# Reading a nanobody interface on a Planctomycetes target, one mutation set at a time

Target, a carboxypeptidase regulatory-like domain-containing protein from Planctomycetes bacterium Pan216 (possibly one domain of it): MKGLARRRVVGLLLLGLALPACGELMQPSTYPVSGTVTYNGDPLREGVITFHPDNGRAAYGRIKNGHIVDVTTFREGDGALPGHHRVVIEASTEDPNDPFNSFSMLPIEYASPGTSGLEAELTSARGNTLSFELTDREQ

Starting nanobody, 115 residues: EVQLVESGGGLVQAGESLRLSCAASGSFSSNGDVGWYRQPPGKQREGVAAIGLLGIIVYAESVKGRFAISKANAKNTVYLQMNSLRPEDTAVYYCKVNQGKVEYWGQGTQVTVSS

Here is the predicted structure of the unmutated complex.
């Protein structure tokens, strides 16, 4: 009776190929980030926001009509790592007389995590809804 | 304060290539608002290529497909790759960096394309 030899070969090969990729389990958890940005009291129409964590990979998002959207660390829209972040905000306006020229709308200090003075504490326990009120700085 | 130094100009034959470099001292913004301009002999300065603060790239129509602007933020350097050069590309080439609302200009580098 040779019926056991057929079952041994099939069972072992199929189980070895069905395992899911472990790479998804190694990605750190990220959490959604939303909020608003104003400059001198007005919604910032268009810009880029960057979240620099104390440890780990930075997140970046866009500012559209004063709203922070599409904050991404690893995969489009996945948010940011939890913990303390230094925040950078940048925006430009086109020169109507020179299509090769655009200017920063914001004081230069907002373009560096060391000078922006912008911070966020991001958590897993509640929505990360932020508010940044940018002004002309006296420097 | 930003200081800019252009390099890579010179005399070349039509159809050849050059790469211009613009090294910046001090800090860029991480996204950079940078551009290349040129002044042909006896003409007004004109825009050639730019990378806006939000990463949008613009080219003059006369250089599209031949020139490529790029930047290396880790080196504080902006490049202009110029391929298939023509005698009409002869000019002084200037880099420009905007930082905040202030424009910084290099002193320029001569490019001469002989036929």
């Amino acid at each position: 009776m040779k019926g056991l030899a057929r079952r041994r070969v099939v069972g072992l090969l199929l189980l070895g190929l069905a395992l899911p990729a472990c790479g998804e389990l190694m990605q750190p958890s990220t959490y959604p980030v939303s909020g608003t940005v104003t400059y001198n009291g007005d919604p910032l129409r268009e810009g880029v926001i960057t979240f620099h964590p104390d440890n780990g990979r930075a997140a970046y998002g866009r500012i559209k009509n004063g709203h922070i959207v599409d904050v991404t660390t690893f995969r489009e829209g996945d948010g940011a790592l939890p913990g303390h972040h230094r925040v950078v905000i940048e925006a430009s306006t086109e020169d109507p007389n020179d299509p090769f020229n655009s200017f920063s709308m914001l004081p230069i200090e907002y373009a560096s995590p060391g000078t922006s003075g912008l911070e966020a504490e991001l958590t897993s326990a509640r929505g990360n809804t932020l508010s940044f009120e940018l002004t002309d700085r006296e420097q | 304060e930003v200081q800019l130094v252009e390099s890579g100009g010179g005399l070349v034959q039509a159809g050849e290539s050059l790469r211009l470099s613009c090294a910046a001292s001090g800090s860029f913004s991480s996204n950079g608002d940078v551009g290349w301009y040129r002044q042909p002999p006896g003409k007004q300065r004109e825009g050639v290529a730019a990378i806006g603060l939000l990463g949008i790239i613009v080219y003059a129509e006369s250089v599209k497909g031949r020139f490529a602007i790029s930047k290396a933020n880790a080196k504080n350097t902006v490049y202009l790759q110029m391929n298939s050069l023509r005698p009409e590309d002869t000019a002084v080439y200037y880099c420009k960096v905007n930082q905040g609302k202030v424009e910084y200009w290099g002193q320029g580098t001569q490019v001469t394309v002989s036929s």

Numbering runs sequentially along each chain. The structures are computed models, and every effect on binding was read from how a structure prediction model scored the interface, so nothing here was measured.

In the starting model, all three CDRs touched the target. From CDR1, S29 hydrogen-bonded to target E90 and D33 to target S102. In CDR2, L53 lay against E90, L54 against V48, and A50 and V58 against the aromatic ring of F100. In CDR3, K96, N98 and E103 all hydrogen-bonded to target N101, Q99 sat on I108, K101 sat on M105, and the backbone of G100 paired with that of S104. Framework Y37 contacted D98 and F100. The site therefore mixes acidic residues, small polar serines and nonpolar patches.

Each round below was built on the reference, meaning the best-predicted design up to that point.

## 1. N31A, D33M and Q99I

Swapped into the reference, the N31A, D33M and Q99I mutations were together predicted to boost binding to the target, by a clear margin. N31 in CDR1 had only grazed target E90, and A31 made no steady contact. D33, also in CDR1, gave up its hydrogen bond to S102, and M33 rested against that serine instead. In CDR3, Q99 had sat on I108, which I99 merely brushed. The backbone of G32 gained a hydrogen bond to S102, while Y37 lost one to the backbone of F100. Removing a negative charge from a site that holds several acids may have helped, but the three mutations were not separated. All three joined the reference.

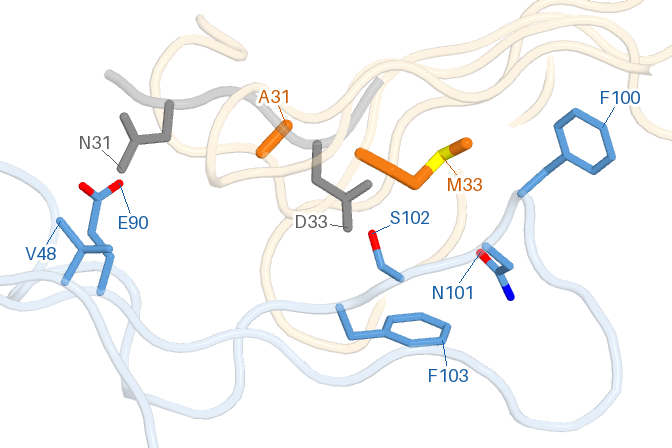
Close-up of N31A and D33M, with the old side chains in gray, the new ones in orange, and target residues including E90, F100 and S102 in blue. Only one of the repeated predictions is pictured each time, with dashes for its possible hydrogen bonds; the text counts only contacts that most of the models share.

## 2. G32H and G52M

Following G32H in CDR1 and G52M in CDR2, the modelled complex showed essentially unchanged binding. G32 had offered only its backbone, hydrogen-bonded to target S102. H32 lost that bond but made one to S92 and lay against A91, S92, F103 and S104. G52 had barely met S102, whereas M52 covered part of F100. Elsewhere, the backbone of G100 paired with S104 and K101 rested on S104, but E103 lost its hydrogen bond to N101. The new contacts may simply have been offset by the lost hydrogen bonds. The reference stayed as it was, with glycine at both positions.

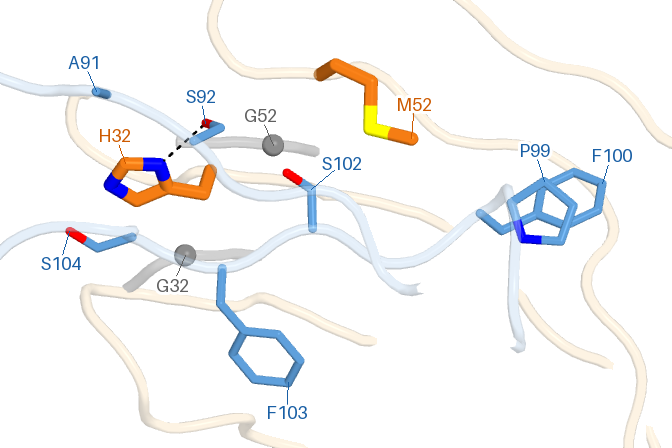
Close-up of G32H and G52M near target residues S92, F100, F103 and S104.

## 3. L53T, Y59F and G100F

The predicted outcome of L53T, Y59F and G100F for engagement of the target was a large loss. In the reference, L53 in CDR2 lay against target E90, S92 and S104, Y59 in CDR2 grazed F100, and G100 in CDR3 lightly touched F103 and S104. The model could not place the variant reliably, so its new contacts are unknown. A bulky ring replacing a glycine right beside the target is one plausible cause, but the shorter, more polar T53 could also have contributed. The reference was kept.

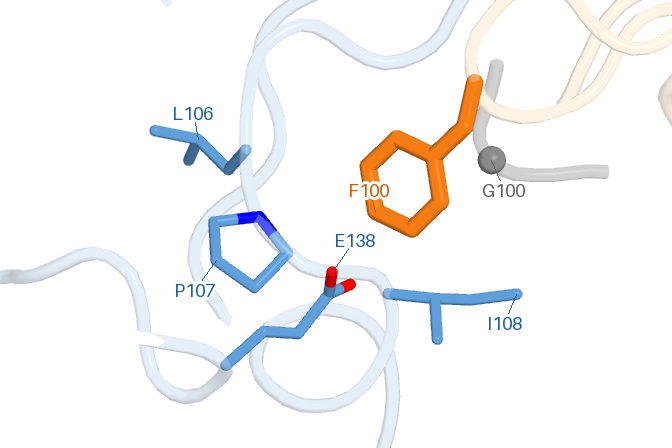
Close-up of G100F, with the variant laid onto the earlier design's pose near target residues L106, P107 and I108.

## 4. S30I, A50K and L53S

All told, the variant with S30I, A50K and L53S was predicted to bind the target far more weakly. S30 in CDR1 had been resting on target I108, A50 in CDR2 on F100, and L53 in CDR2 on E90, S92 and S104. Once again the model gave no trustworthy placement, so nothing can be said about contacts made by the new residues. Lysine is long and charged, and may have been hard to fit where a small alanine had sat against an aromatic ring, though this set does not isolate it. The reference did not change.

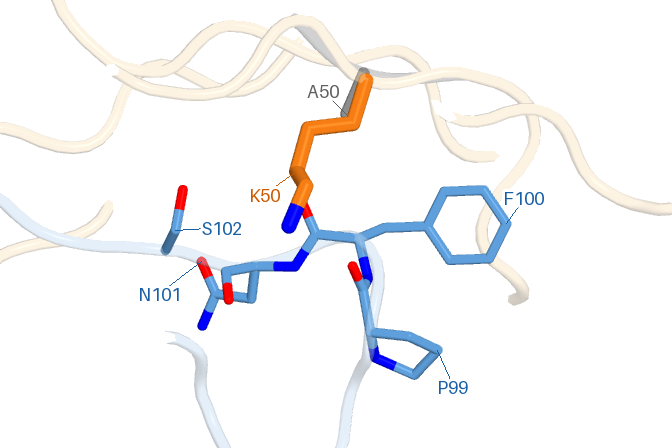
Close-up of A50K, with the variant laid onto the earlier design's pose near target residues P99, F100 and N101.

## 5. G32H, L53F and G55N

Swapped into the reference, the G32H, L53F and G55N mutations were together predicted to boost binding to the target, again clearly. H32 in CDR1 replaced the glycine's backbone bond to S102 with side-chain hydrogen bonds to S92 and to the backbone of F103, and it also lay against S92, S102, F103 and S104. In CDR2, L53 had met E90, S92 and S104, while F53 covered V48, E90, A91 and S92. Position 55 had no steady contact before or after. The backbone of G100 also paired with S104. Two larger aromatic side chains probably gave the binder more surface to bury, but their shares cannot be separated. All three mutations were carried forward.

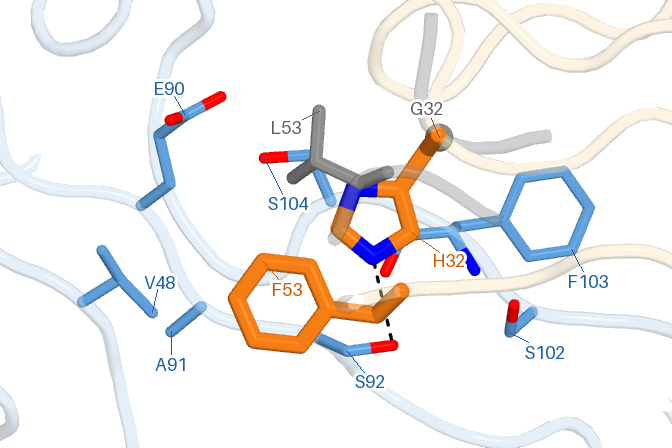
Close-up of G32H and L53F near target residues V48, E90, S92 and F103.

## 6. S30H, G52M and I56R

Following S30H in CDR1 with G52M and I56R in CDR2, the modelled complex showed clearly improved binding. S30 had no steady contact in this reference, and H30 only skimmed target E90 and A111. G52 had barely reached S102, while M52 settled on F100 and N101. I56 had touched nothing steadily, and R56 formed a salt bridge with E94. The backbone of H32 gained a hydrogen bond to S102, although its packing there was lost. The opposite charges of R56 and E94 offer a natural explanation, but M52 arrived at the same time. All three mutations entered the reference.

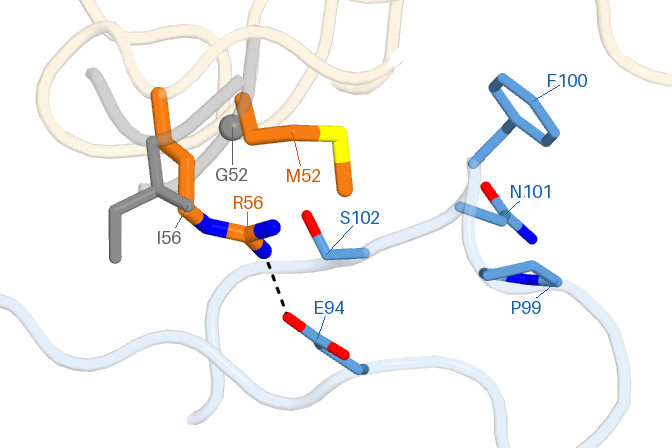
Close-up of G52M and I56R near target residues E94, F100, N101 and S102.

## 7. M33V, L54E and G100I

The predicted outcome of M33V, L54E and G100I for engagement of the target was a large loss. V33 in CDR1 kept the same light touches as M33, on F100, N101 and S102. E54 in CDR2 still lay against V48, as L54 had, and added a salt bridge with target R62. I100 in CDR3 kept the glycine's backbone pairing with S104 and gained packing on I108. M52 moved off N101 and onto E94. The contacts do not explain this result: on paper they look about as good as before. The reference was retained.

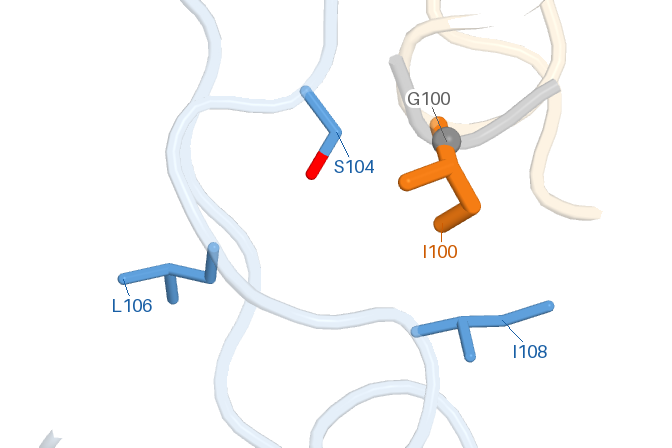
Close-up of G100I near target residues S104, L106 and I108.

## 8. F53L and N98F

All told, the variant with F53L and N98F was predicted to bind the target far more weakly. F53 in CDR2 had covered E90 and S92. N98 in CDR3 had hydrogen-bonded to N101 and to the backbone of S102, while also lying against F103. The variant had no reliable modelled placement. L53 had been tolerated in earlier references, so N98F is a reasonable suspect: phenylalanine's side chain cannot make asparagine's hydrogen bonds. That remains an inference, since the two mutations came together. The reference kept F53 and N98.

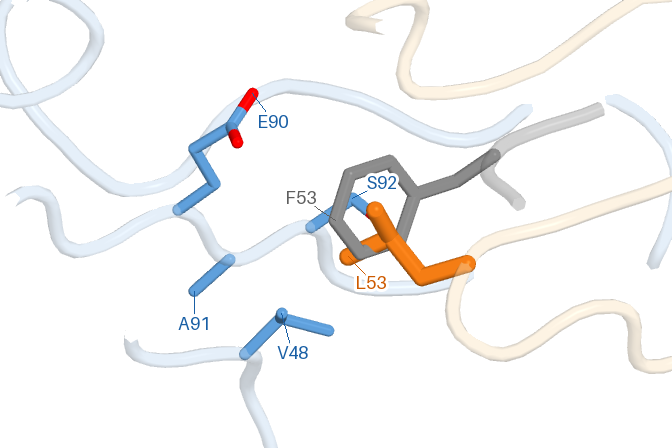
Close-up of F53L near target residues V48, E90, A91 and S92.

## 9. F28I and K101F

Swapped into the reference, the F28I and K101F mutations were together predicted to impair binding to the target severely. Position 28, in CDR1, made no steady contact with either residue. K101 in CDR3 had lightly touched Y39, F103, S104, M105, L106 and D136, whereas F101 packed on S104 alone. That narrower footprint does not clearly account for so large a drop, and F28I could have acted within the binder itself. The reference stayed put.

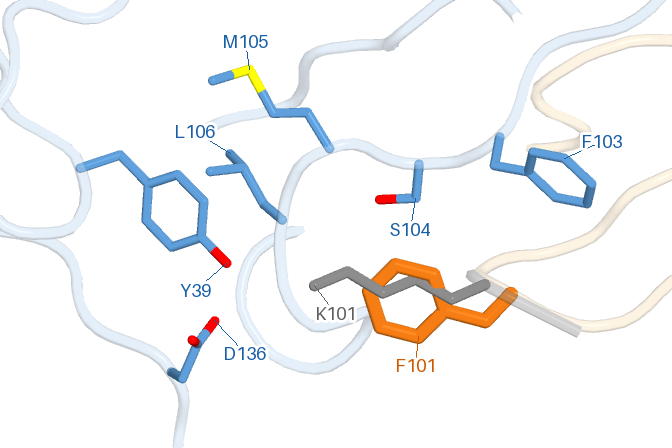
Close-up of K101F near target residues Y39, S104, M105 and D136.

## 10. H32T and M52L

Following H32T in CDR1 and M52L in CDR2, the modelled complex showed severely impaired binding. T32 kept the backbone hydrogen bond to S102, added a side-chain one to the backbone of that serine, and still met F103 and S104. It lost H32's hydrogen bond and packing at S92. L52 kept M52's contact with N101 but lost the one with F100. Both replacements are smaller, and reduced reach may be the reason, although neither was tested alone. H32 and M52 remained in the reference.

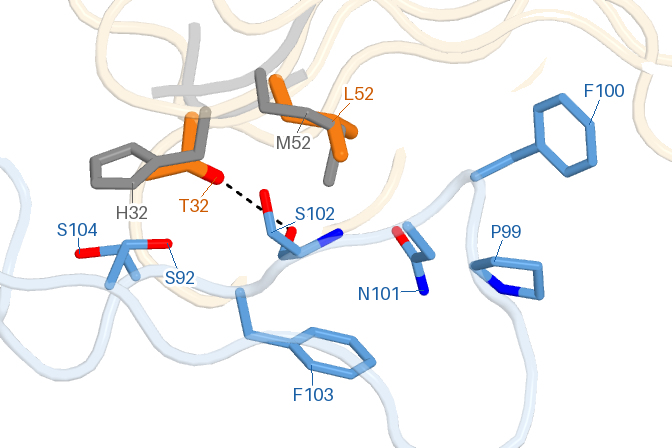
Close-up of H32T and M52L near target residues S92, F100, N101 and S102.

## 11. L54I, R56I and N98Y

The predicted outcome of L54I, R56I and N98Y for engagement of the target was a large loss. In CDR2, L54 had lain against V48 and R56 had formed the salt bridge with E94. In CDR3, N98 had hydrogen-bonded to N101 and to the backbone of S102, and packed on F103. The variant's placement was too uncertain to read new contacts from. An uncharged isoleucine cannot pair with E94, which may be part of the story, but the other two changes leave the cause open. The reference was unchanged.

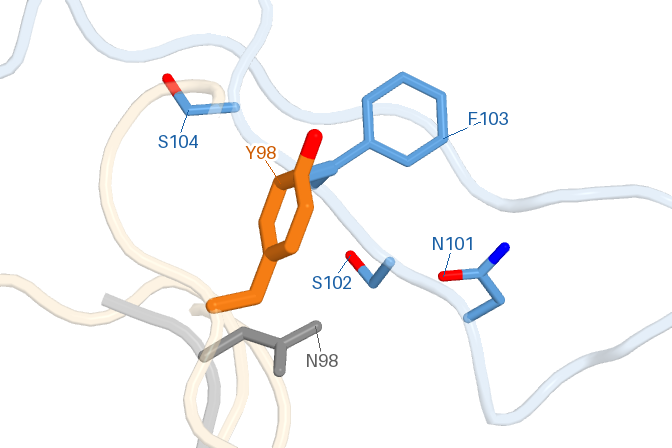
Close-up of N98Y near target residues N101, S102, F103 and S104.

## 12. L54M, I99S and E103Y

All told, the variant with L54M, I99S and E103Y was predicted to bind the target more weakly, a plain loss rather than a collapse. M54 in CDR2 kept the contact with V48 and added R62. In CDR3, I99 had only grazed I108, and S99 made no steady contact. E103 had hydrogen-bonded to N101 and lain against F103, and Y103 did neither. The missing contacts at 103 are the most visible deficit and may have cost the most. The reference carried on with L54, I99 and E103.

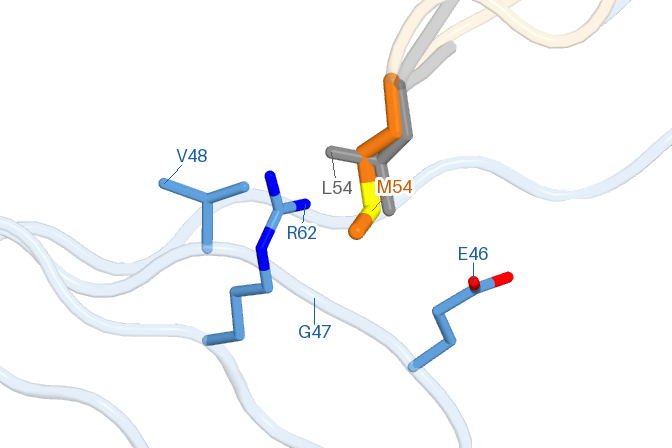
Close-up of L54M, with the old binder laid onto the new pose near target residues E46, V48 and R62.

## 13. R56K, V58F and Y59W

Swapped into the reference, the R56K, V58F and Y59W mutations were together predicted to impair binding to the target, by a plain margin. All three sit in or beside the CDR2 surface. K56 formed its salt bridge with E46 instead of E94. F58 kept V58's contact with F100 and added P99, while W59 grazed F100 just as Y59 had. A50, however, lost its packing on F100. The larger F58 may have crowded A50 out, but the change of salt-bridge partner is an equally open explanation. None of the three was kept.

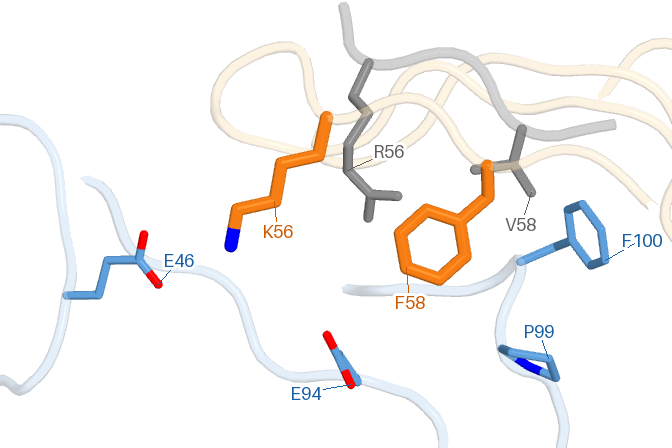
Close-up of R56K and V58F near target residues E46, E94, P99 and F100.

## 14. N98G, G100Q and K101H

Following N98G, G100Q and K101H, all in CDR3, the modelled complex showed severely impaired binding. The binder also shifted on the target. G98 had none of N98's contacts with N101, S102 and F103. Q100 exchanged the glycine's backbone pairing with S104 for a hydrogen bond to T50, a backbone one to E90, and packing on E90. H101 hydrogen-bonded to the backbone of A111. H30 now lay on Y60, F53 on G47, and Y37 bonded to the backbone of F100, but H32 lost its hydrogen bonds to S92 and S102 and its packing on F103. Glycine has no side chain to replace asparagine's hydrogen bonds, which may have helped loosen the original arrangement. The reference was left alone.

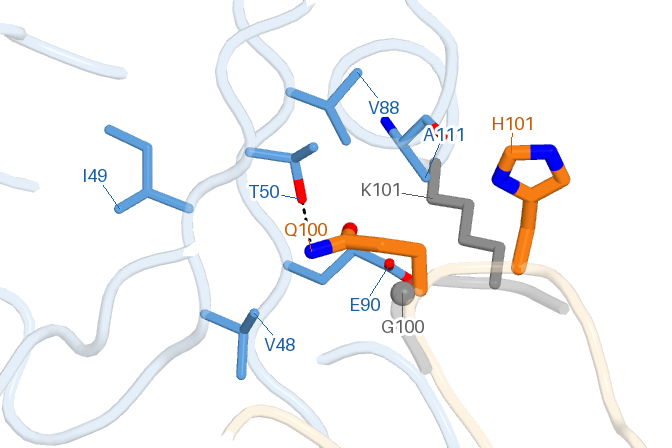
Close-up of G100Q and K101H, with the old binder laid onto the new pose near target residues T50, E90 and A111.

## 15. I99N and K101F

The predicted outcome of I99N and K101F for engagement of the target was a clear improvement. I99 in CDR3 had only brushed I108, and N99 made no steady contact. K101's scattered light touches gave way to firm packing by F101 on S104, P107, I108 and A111. L54 also reached E46 and R62. An aromatic ring suits a largely nonpolar patch, which probably explains some of the gain. The same K101F had reached only S104 in round 9, alongside F28I, so its effect seems to depend on the surrounding sequence. N99 and F101 joined the reference.

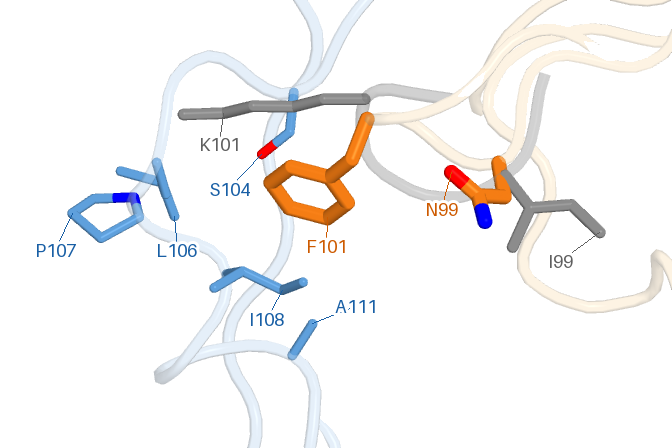
Close-up of I99N and K101F, with the old binder laid onto the new pose near target residues S104, P107, I108 and A111.

## 16. F53I and F101S

All told, the variant with F53I and F101S was predicted to bind the target far more weakly. I53 in CDR2 held on to V48, A91 and S92 but lost F53's contact with E90. In CDR3, F101 had covered S104, P107, I108 and A111, and S101 only grazed I108. H32 gained contact with A91, while M52 lost N101. Serine is too small and polar to replace a ring on that patch, a likely contributor, although F53I changed alongside it. Both phenylalanines stayed in the reference.

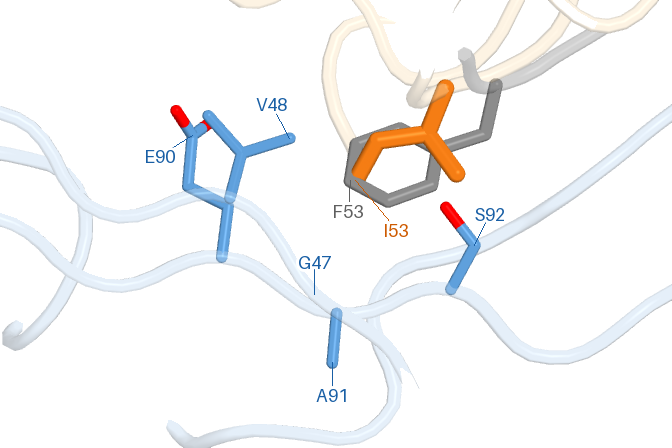
Close-up of F53I near target residues V48, E90, A91 and S92.

## 17. H32T, M33D and F101R

Swapped into the reference, the H32T, M33D and F101R mutations were together predicted to impair binding to the target severely. In CDR1, T32 hydrogen-bonded to S102 through both backbone and side chain but lost H32's contacts with S92, F103 and S104. D33 replaced M33's light touches with packing on N101 and hydrogen bonds to S102 and its backbone. In CDR3, R101 only skimmed P107, I108, E109 and Q139, where F101 had packed firmly. Y37 gained a bond to the backbone of F100, but L54 lost E46, N98 lost F103, and G100 lost its pairing with S104. The added hydrogen bonds apparently did not make up for the lost packing. The reference held.

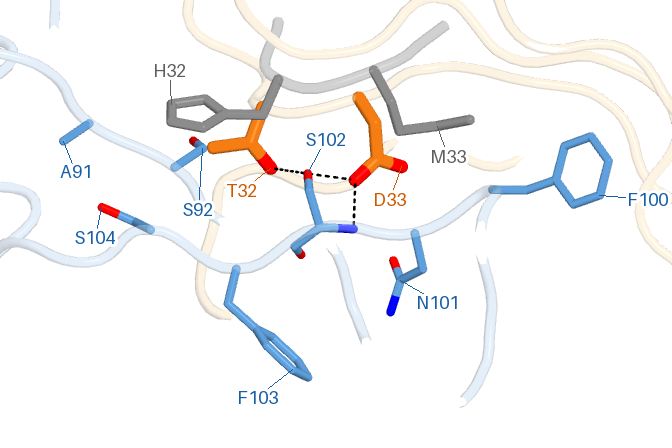
Close-up of H32T and M33D near target residues S92, N101, S102 and F103.

## 18. A50Y, F53Y and F101V

Following A50Y and F53Y in CDR2 and F101V in CDR3, the modelled complex showed severely impaired binding. A50 had sat on F100, F53 on V48, E90, A91 and S92, and F101 on S104, P107, I108 and A111. No dependable placement came out for the variant, so its contacts are unknown. Tyrosine is much larger than alanine, and crowding against F100 is one possible reason, but the set does not single it out. The reference was not replaced.

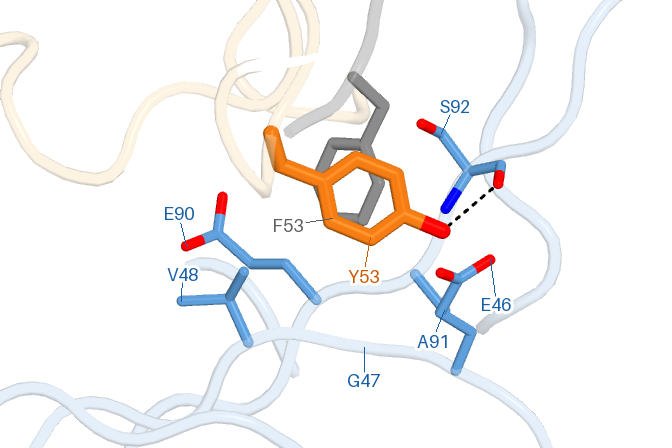
Close-up of F53Y near target residues V48, E90, A91 and S92.

## The design that came out on top

The reference from round 15 finished as the overall best, predicted to bind far better than the starting nanobody. It carries S30H, N31A, G32H, D33M, G52M, L53F, G55N, I56R, Q99N and K101F.

Final nanobody: EVQLVESGGGLVQAGESLRLSCAASGSFSHAHMVGWYRQPPGKQREGVAAIMFLNRIVYAESVKGRFAISKANAKNTVYLQMNSLRPEDTAVYYCKVNNGFVEYWGQGTQVTVSS

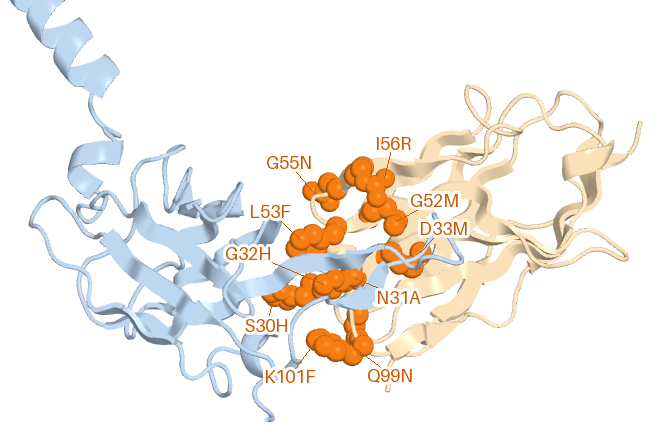
The whole final complex, with the target in pale blue, the binder in pale orange, and side chains that differ from the start shown as orange spheres.

## What this target wants from a binder

The predictions favor broad, mostly nonpolar contact fixed in place by a few well-matched polar ones. Position 53 favors phenylalanine over V48, E90, A91 and S92: leucine served in earlier references, but every set that replaced F53 lost badly. Position 101 favors phenylalanine on P107, I108 and A111, given the right neighbors. H32 appears useful for reaching S92 and F103, and M52 for covering F100, though neither was isolated.

Position 56 favors a positive charge facing the acids, with arginine on E94 the better-supported choice. N98 is best left as asparagine, since every set that changed it fell sharply. Small residues are favored at 50, against F100, and at 100, beside S104, because all larger replacements there came in losing sets. E103 bonds to N101 but sits close to target D95, a like charge, so it remains an open question; the one set that changed it did worse.

What to avoid, on these predictions, is bulk at 50 or 100, small or polar residues at 53 or 101, and trading packing for extra hydrogen bonds. Most mutations were tested in groups, so these are leads to test one at a time, and whether the final design really binds is unknown.